# Fitting a nanobody to the helices of a DUF2795 protein

A methionine lies at the heart of this site, flanked by helical isoleucines and valines and rimmed with acidic side chains. It belongs to the target, a DUF2795 domain-containing protein from an Armatimonadota bacterium. The binder is a 122-residue nanobody.

Target sequence: MPEIDDLIVRVATFAEMFDYPSSKQDLLQMANEQQFPDDILNLLEELPNIHYTLETEVVEAIMEVISERAQA

Starting nanobody: QVQLQESGGGLVQAGGSLRLSCAKSGRTVVLYEYGWFRQAPGKEREFVAAINLVVGPTNYADSVKGRFTILRDKGMNTAYLQMNSLEPEDTAVYYCAAIAIYRIRYDTFDFWGQGTQVTVSS

Predicted structure:
């Protein structure tokens, strides 16, 4: 799925830009301040409300959001 | 820094069931796909099943369709192979493999476990 693959690559790129560790709320604040694209912001809004310690945790959580939406 | 470890292998009678698990250790790499492969003595390694962790089909070798099911957990750290209606011909070392997201455009399994033996007796 080239569109999904491209989205995952973009998500990984943006996740590297955050400071860790961070709460969901702090990730959203940083993303808004840095004017992340609306599609990325919409995905971040769907993150579980937990504490994120590495960018890989954010990427995995977003991949799960994408997967759940595609299967619903 | 990523390691895959299989478990759940063993001896089972024909017609029986086993569930294999594959656990990812290490937190620095995000996986995109898990696969299961097997190798019987004197034979080439063959594909068994694969599951995409985001969006995409599960795939099965014809020899296992309807009998084996590949599954994964929510956290993307574990894949499973549910093996039902086992036959002596399923006897092999089973390997877990994975593709990382940084290899997404190459579509090659770069990470491999050490294998777990499955033996199906008559």
């Amino acid at each position: 799925m080239p569109e999904i693959d491209d989205l995952i690559v973009r998500v990984a790129t943006f996740a590297e830009m955050f400071d860790y560790p961070s709460s969901k709320q702090d990730l959203l604040q940083m993303a808004n301040e840095q004017q992340f694209p609306d599609d990325i912001l919409n995905l971040l809004e769907e993150l579980p409300n937990i504490h994120y310690t590495l960018e890989t945790e954010v990427v995995e959580a977003i991949m799960e959001v994408i997967s759940e939406r595609a299967q619903a | 820094q990523v390691q895959l470890q299989e478990s759940g292998g063993g001896l089972v009678q024909a017609g029986g069931s086993l569930r294999l698990s594959c656990a990812k250790s290490g937190r620095t790499v995000v996986l995109y796909e898990y696969g299961w492969f097997r190798q019987a003595p004197g034979k080439e390694r063959e594909f068994v099943a694969a599951i995409n962790l985001v969006v995409g089909p599960t795939n099965y070798a014809d020899s296992v369709k309807g009998r084996f099911t590949i599954l994964r957990d929510k956290g993307m750290n574990t894949a499973y192979l549910q093996m039902n209606s086992l036959e002596p011909e399923d006897t092999a070392v089973y390997y877990c493999a994975a593709i990382a997201i940084y290899r997404i455009r190459y579509d090659t399994f770069d990470f491999w476990g050490q294998g777990t033996q499955v033996t199906v007796s008559s």

Every structure here is a prediction, and every verdict on binding is computed from those structures rather than measured. Numbering runs sequentially along each chain, without an antibody scheme.

The methionine, target M63, meets all three binding loops of the nanobody (CDR1, CDR2 and CDR3) and its framework residue M76. All mutations are in the binder. Each design is compared with the baseline, the best design so far, which is initially the starting nanobody.

## V30I/L53I

V30 in CDR1 rests against target T56, V59, E60 and M63, while L53 in CDR2 grazes target S67. Would V30I/L53I be a step backward?

Result: Yes, predicted binding worsens sharply, and the nanobody cannot be placed reliably. An extra carbon may crowd position 30, but neither mutation is tested alone.

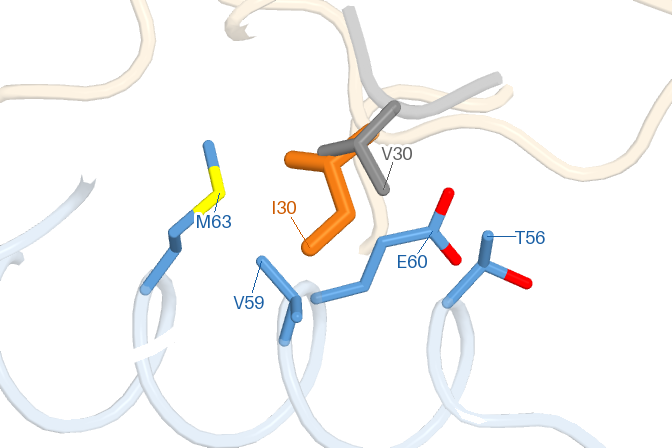
V30I laid onto the baseline pose, with the old side chain gray, the new one orange, and target T56, V59, E60 and M63 blue. Only one of the repeated predictions is pictured each time, with dashes for its possible hydrogen bonds; some don't hold up in repeat predictions, and the text doesn't count them.

## V30N/I101E

V30 and CDR3's I101 both lean on target M63, and I101 also meets target I8. I'm tempted to drop V30N/I101E. Would that mean missing a better binder?

Result: No, drop it; predicted binding declines steeply. No dependable pose emerges. Burying an amide and a carboxylate against this greasy patch probably costs hydration with little in return.

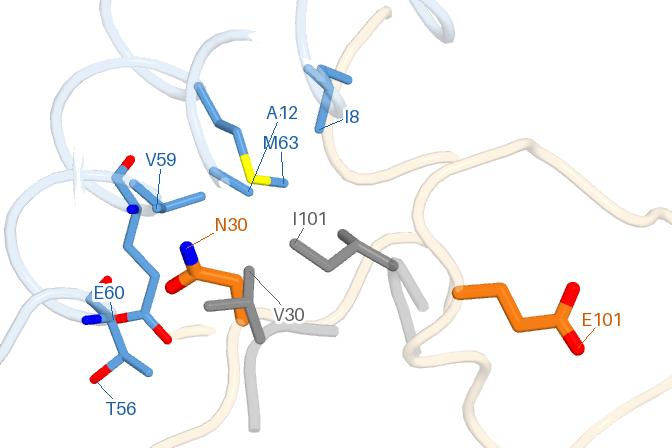
V30N/I101E laid onto the baseline pose, near target I8, V59, E60 and M63.

## L53G

Binder L53 only brushes target S67. If the L53G variant were made, would it lose grip on the target?

Result: Yes, its grip is expected to loosen. G53 makes no lasting contact. Binder K74 reaches target E64, but binder M76 leaves target E60 and binder I101 leaves target M63. Leucine may support the shape of CDR2 better than flexible glycine does.

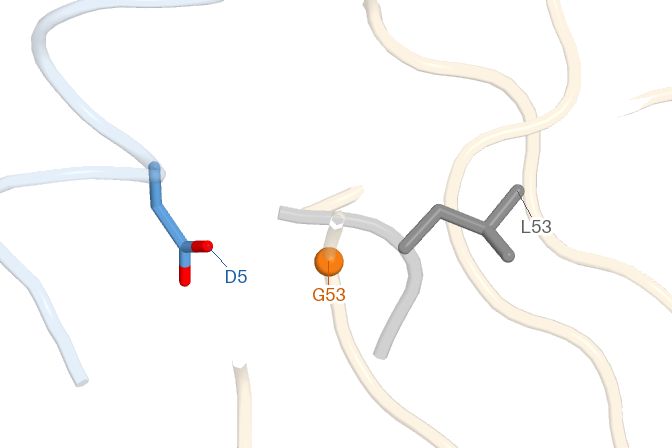
L53G with target D5, the old binder laid onto the new pose.

## Y106S

Y106 in CDR3 has no consistent contact with the target. Does the Y106S variant lose affinity?

Result: No, it gains predicted affinity and becomes the baseline. S106 also stays clear of the target, so the contacts do not explain the gain.

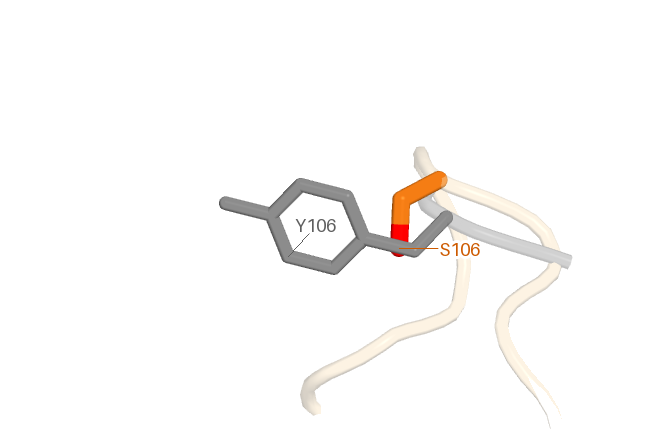
Y106S, with no target residue close enough to draw.

## V29A

V29 in CDR1 skims target T56 and E60. Would V29A be a step backward for this binder?

Result: No, the prediction is more like standing still, and the baseline keeps valine. Alanine makes the same faint contacts, suggesting that valine's methyl groups add little.

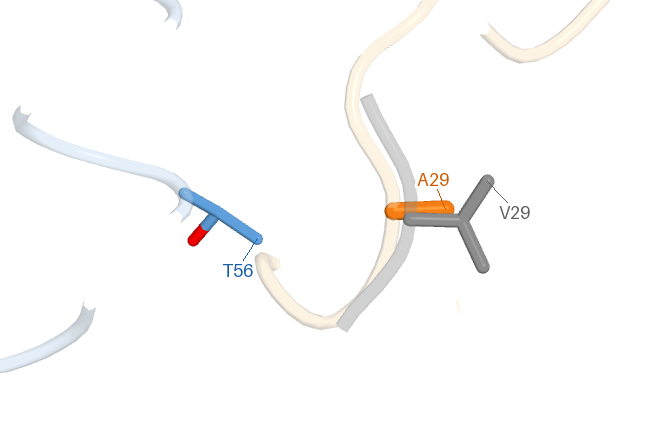
V29A beside target T56.

## V29R/V55Y/R105N

In this baseline, V29 skims target T56 and E60, CDR2's V55 grazes target I4, and CDR3's R105 forms a salt bridge with target D6. Would dropping V29R/V55Y/R105N mean missing a better binder?

Result: No, drop it; computed binding declines greatly. R29 stays peripheral, and Y55 lies against target M1 and I4, hydrogen bonding to the M1 backbone. Short, neutral N105 loses the salt bridge, a plausible cause, though the other mutations may contribute.

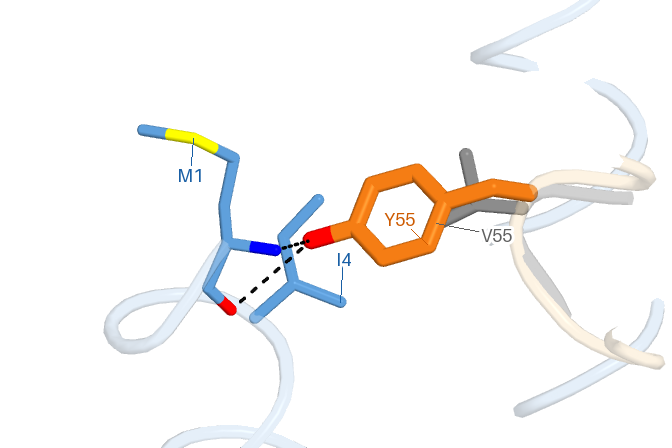
V55Y beside target M1 and I4.

## R27I/V54Y

R27 in CDR1 hydrogen bonds to target T53, leans on L54, makes a backbone hydrogen bond with T56 and pairs with the charge of E57. V54 in CDR2 nestles among target I8, M63 and I66, with a backbone hydrogen bond to S67. Would R27I/V54Y lose grip?

Result: Yes, its modelled grip loosens drastically, leaving no trustworthy pose. Isoleucine cannot replace arginine's charge, and tyrosine may overfill valine's space. Either could be responsible.

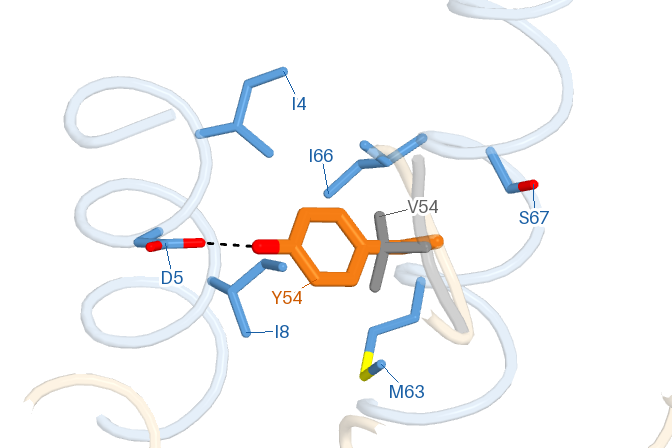
V54Y among target I4, I8, M63, I66 and S67.

## L31V

L31 in CDR1 makes only glancing contact with target M63. Does the L31V variant lose affinity?

Result: No, predicted affinity is roughly preserved, and the baseline is unchanged. Valine touches M63 just as lightly, so leucine's extra length appears dispensable.

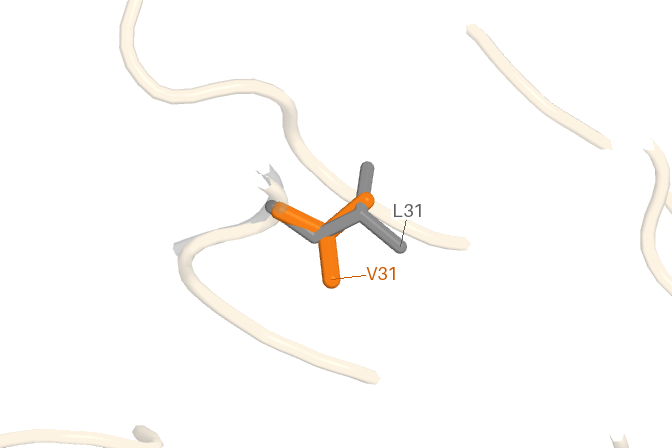
L31V, with no target residue near enough to show.

## R27Q/T28Q/L53K

Binder R27 engages target T53, L54, T56 and E57. Its neighbour T28 brushes target T56, and binder L53 brushes target S67. Would R27Q/T28Q/L53K be a step backward?

Result: Yes, predicted binding worsens severely, and the binder's placement becomes uncertain. Glutamine cannot form the salt bridge with target E57, which may matter, but its effect is entangled with the other mutations.

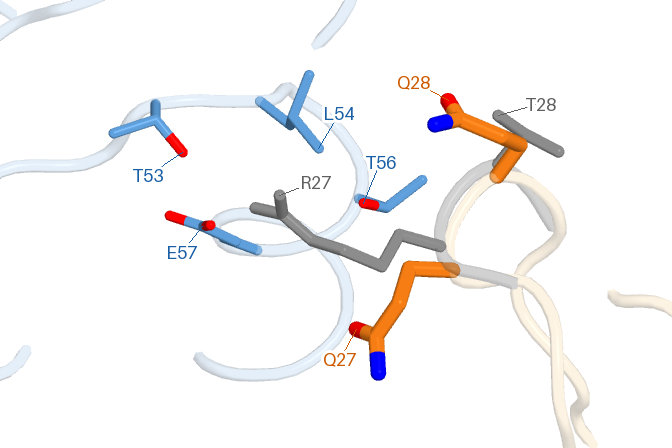
R27Q/T28Q near target T53, L54, T56 and E57.

## V29A/L31I/Y102S

Binder V29 and L31 lie at the fringe, by target T56, E60 and M63, while CDR3's Y102 has no regular target partner. I'm tempted to drop V29A/L31I/Y102S. Would that mean missing a better binder?

Result: Yes, keep it; it is predicted to bind better and becomes the baseline, retaining Y106S. The contacts are essentially unchanged and offer no explanation. V29A alone is neutral, which points toward the other mutations or the combination.

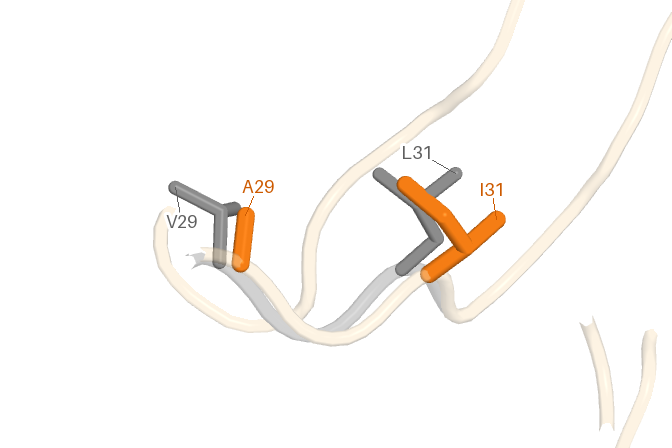
V29A/L31I, with no target residue within drawing range.

## T28N/A29Y/I31L

These CDR1 positions lightly touch target T56, E60 and M63 between them. If the T28N/A29Y/I31L variant were made, would it lose grip?

Result: Yes, its predicted grip loosens. The new side chains remain marginal. In the binder's framework, R72 gains a hydrogen bond to target S67 while M76 slips off target E60, perhaps reflecting a less favorable seating.

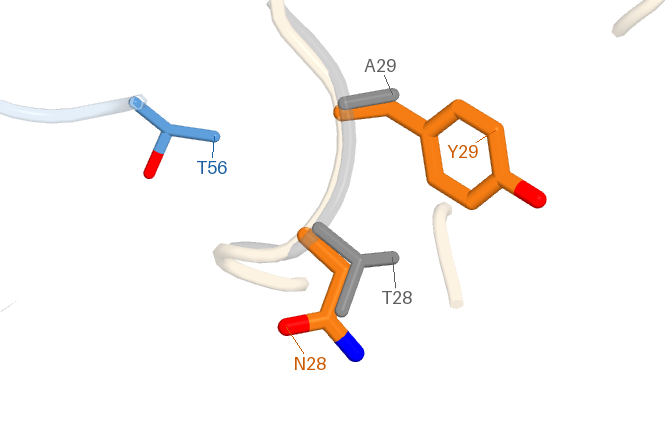
T28N/A29Y beside target T56.

## Y32K/V54F/I104N

Y32 in CDR1 hydrogen bonds to target D5 and rests on I8. CDR3's I104 covers the same pair, and binder V54 sits among target I8, M63 and I66. Does Y32K/V54F/I104N lose affinity?

Result: Yes, much predicted affinity is lost. F54 keeps valine's contacts and adds target I4, but K32 merely grazes target D5 and M63, N104 disengages, and binder V55 leaves target A70. Binder R103 gains a salt bridge to target E16, while binder D107 approaches the like-charged target D5. Lost packing and repulsion probably outweigh the gains.

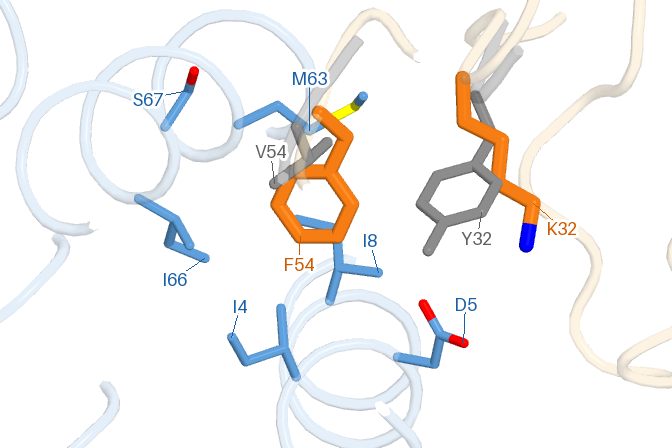
Y32K/V54F with target I4, D5, I8, M63 and I66.

## Y32K/V55Y

Binder Y32 holds target D5 and I8, and binder V55 lies against target M1, I4 and A70. Would Y32K/V55Y be a step backward?

Result: Yes, computed binding worsens greatly. Y55 keeps valine's partners, but K32 only skims target D5 and M63, and binder I104 loses target D5 and I8. Binder R103 again pairs with target E16. A positive charge seems a poor substitute for the ring at 32, although V55Y may share the blame.

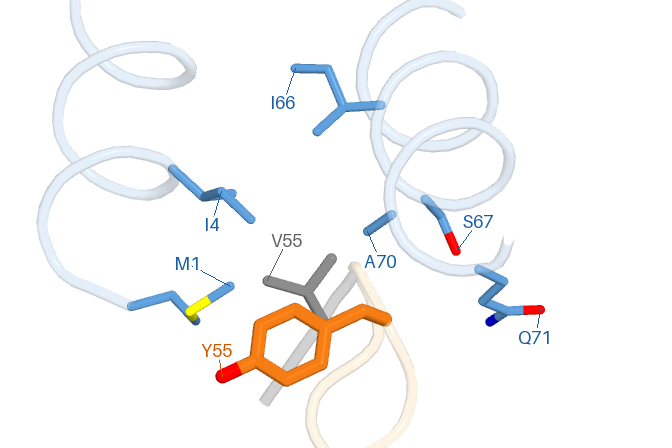
V55Y near target M1, I4, I66 and A70.

## T28I/L53I/I101S

Binder T28 and L53 graze target T56 and S67 respectively, while binder I101 presses against target I8 and M63. Would leaving T28I/L53I/I101S off the panel mean missing a better binder?

Result: No, drop it; predicted binding declines sharply, with no reliable pose. Small, polar serine probably covers the hydrophobic patch poorly. However, L53I also accompanies the large loss in the first design, so the cause is unresolved.

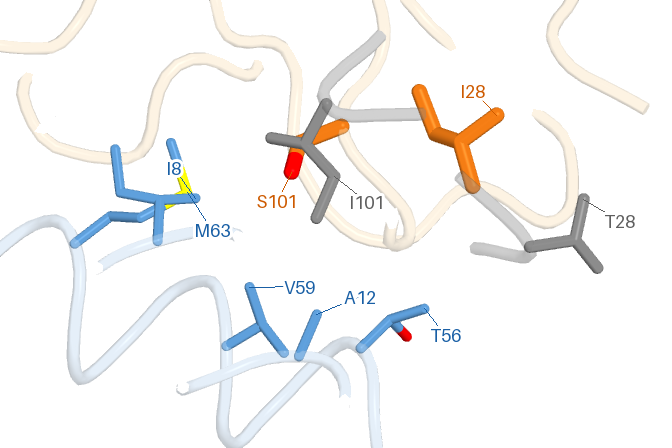
T28I/I101S laid onto the baseline pose, near target I8, A12, T56 and M63.

## I31V/I101V

Binder I31 brushes target M63, and binder I101 meets target I8 and M63. If the I31V/I101V variant were made, would it lose grip?

Result: No, its grip is predicted to tighten, and both mutations join the baseline. The valines keep the same partners, while binder Y32, V54 and I104 add packing against target D5, I4 and V9 respectively. Trimming bulk while staying hydrophobic may let the loops settle closer, though neither mutation can be credited alone.

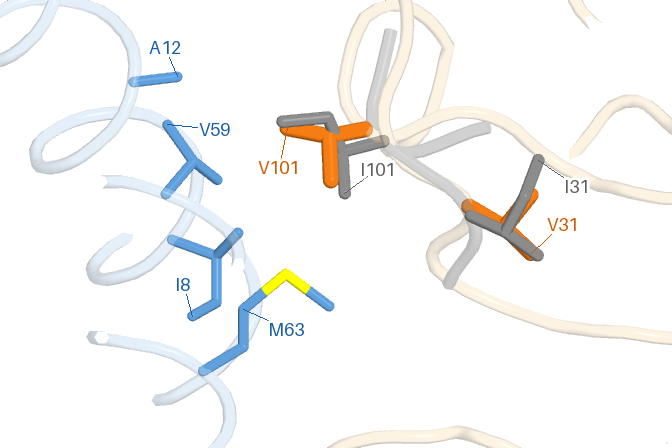
I31V/I101V with target I8, A12, V59 and M63.

## Y32A

Binder Y32 now lies against target D5 and I8 and hydrogen bonds to D5. Does the Y32A variant lose affinity?

Result: Yes, the predicted loss is large. A32 manages only a faint contact with target M63, and binder I104 loses target I8 and V9. This single mutation suggests that tyrosine both grips the target and helps position CDR3.

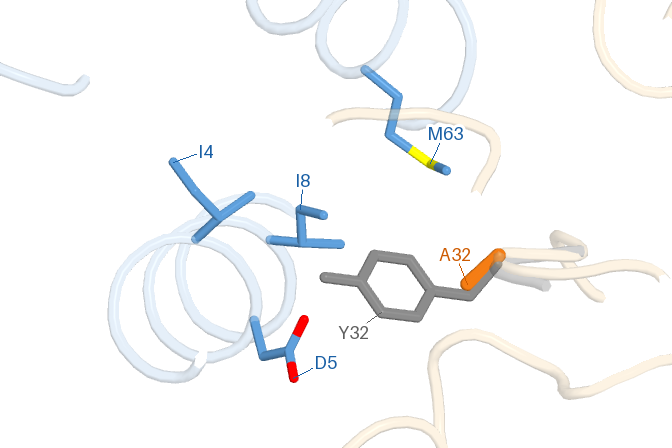
Y32A near target I4, D5, I8 and M63.

## T28I/A29G/V54A

Binder T28 and A29 skim the target around T56. Binder V54 fits among target I4, I8, M63 and I66, with its backbone hydrogen bond to S67. Would T28I/A29G/V54A be a step backward?

Result: Yes, modelled binding worsens severely. I28 and G29 lose touch, A54 retains only faint contacts, and binder R27 releases target T53, L54 and T56, though binder V55 picks up target I66. Alanine probably underfills the hollow, and glycine may slacken CDR1.

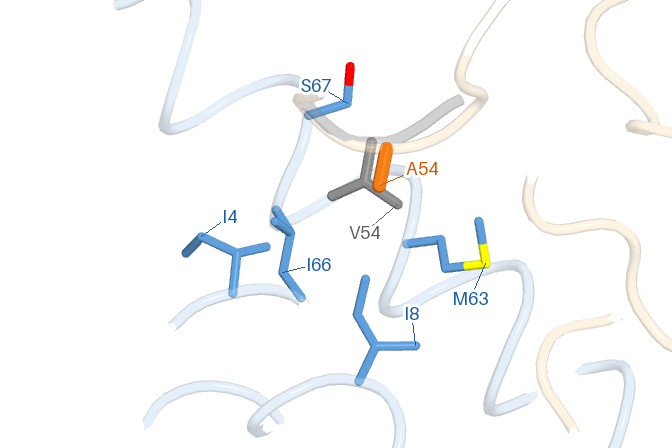
V54A among target I4, I8, M63, I66 and S67.

## Y32F/V54P

Binder Y32 and V54 both touch target I8, and they hydrogen bond to target D5 and S67 respectively. I'm tempted to drop Y32F/V54P. Would that mean missing a better binder?

Result: No, drop it; predicted binding declines. F32 still meets target D5 but leaves I8, and P54 keeps valine's hydrophobic partners. Both hydrogen bonds vanish, consistent with phenylalanine lacking a hydroxyl and proline a backbone NH. Binder V30 and M76 lose target M63 and E60 respectively, and new contacts from binder V55 and R72 apparently fail to compensate.

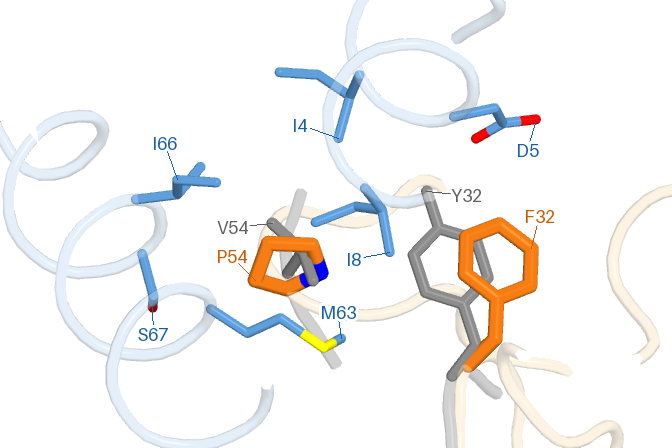
Y32F/V54P with target D5, I8, M63, I66 and S67.

## Y32L

Binder Y32 offers its ring to target D5 and I8, along with a hydrogen bond to D5. Would the Y32L variant lose grip?

Result: Yes, its computed grip loosens greatly. L32 touches target D5 without hydrogen bonding. Binder V101 loses target M63 and binder I104 loses target D5 and I8, although binder R103 and R105 find target E16 and P2. Hydrophobicity alone seems insufficient at position 32.

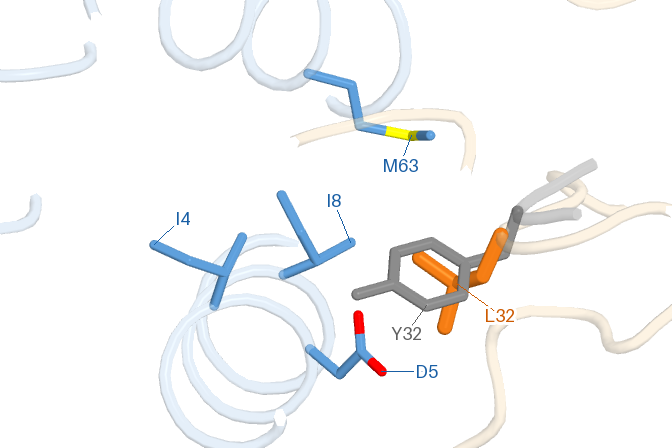
Y32L near target I4, D5, I8 and M63.

## V29A/L31V/I101V/Y102S/Y106S

The best design overall is the baseline set by I31V/I101V. It differs from the start by V29A/L31V/I101V/Y102S/Y106S and is predicted to bind far better, with a confidently modelled interface.

Final nanobody: QVQLQESGGGLVQAGGSLRLSCAKSGRTAVVYEYGWFRQAPGKEREFVAAINLVVGPTNYADSVKGRFTILRDKGMNTAYLQMNSLEPEDTAVYYCAAIAVSRIRSDTFDFWGQGTQVTVSS

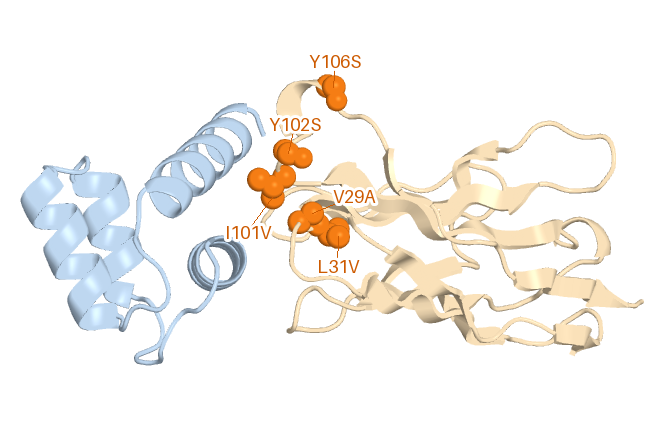
The final complex, with the target pale blue, the binder pale orange and the side chains that differ from the start as orange spheres.

## What this target wants from a binder

The predictions favor compact hydrophobic side chains over the patch around target I8 and M63. Valines at binder positions 30, 54 and 101 supply them, and binder V55, M76 and I104 extend the coverage. Position 32 favors tyrosine, whose ring and hydroxyl suit target I8 and D5. It has the firmest evidence, since alanine and leucine each cause a large predicted loss on their own.

The acidic rim appears to favor positive partners: binder K24, R27 and R105 pair with target E60, E57 and D6 respectively. K24 is never mutated, and the arginines change only alongside other residues. Away from the core, the favored design carries A29, V31, S102 and S106, for reasons the contacts leave unclear.

The predictions disfavor designs that replace Y32, neutralize those arginines, put polar residues at 30 or 101, or move away from valine at 30, 54 or 55, though much of this evidence comes from combined mutations. Light contact does not make a position free to change, as every design that replaces L53 fares worse. The favored approach is to preserve the hydrophobic core and its charged rim while selectively trimming side chains.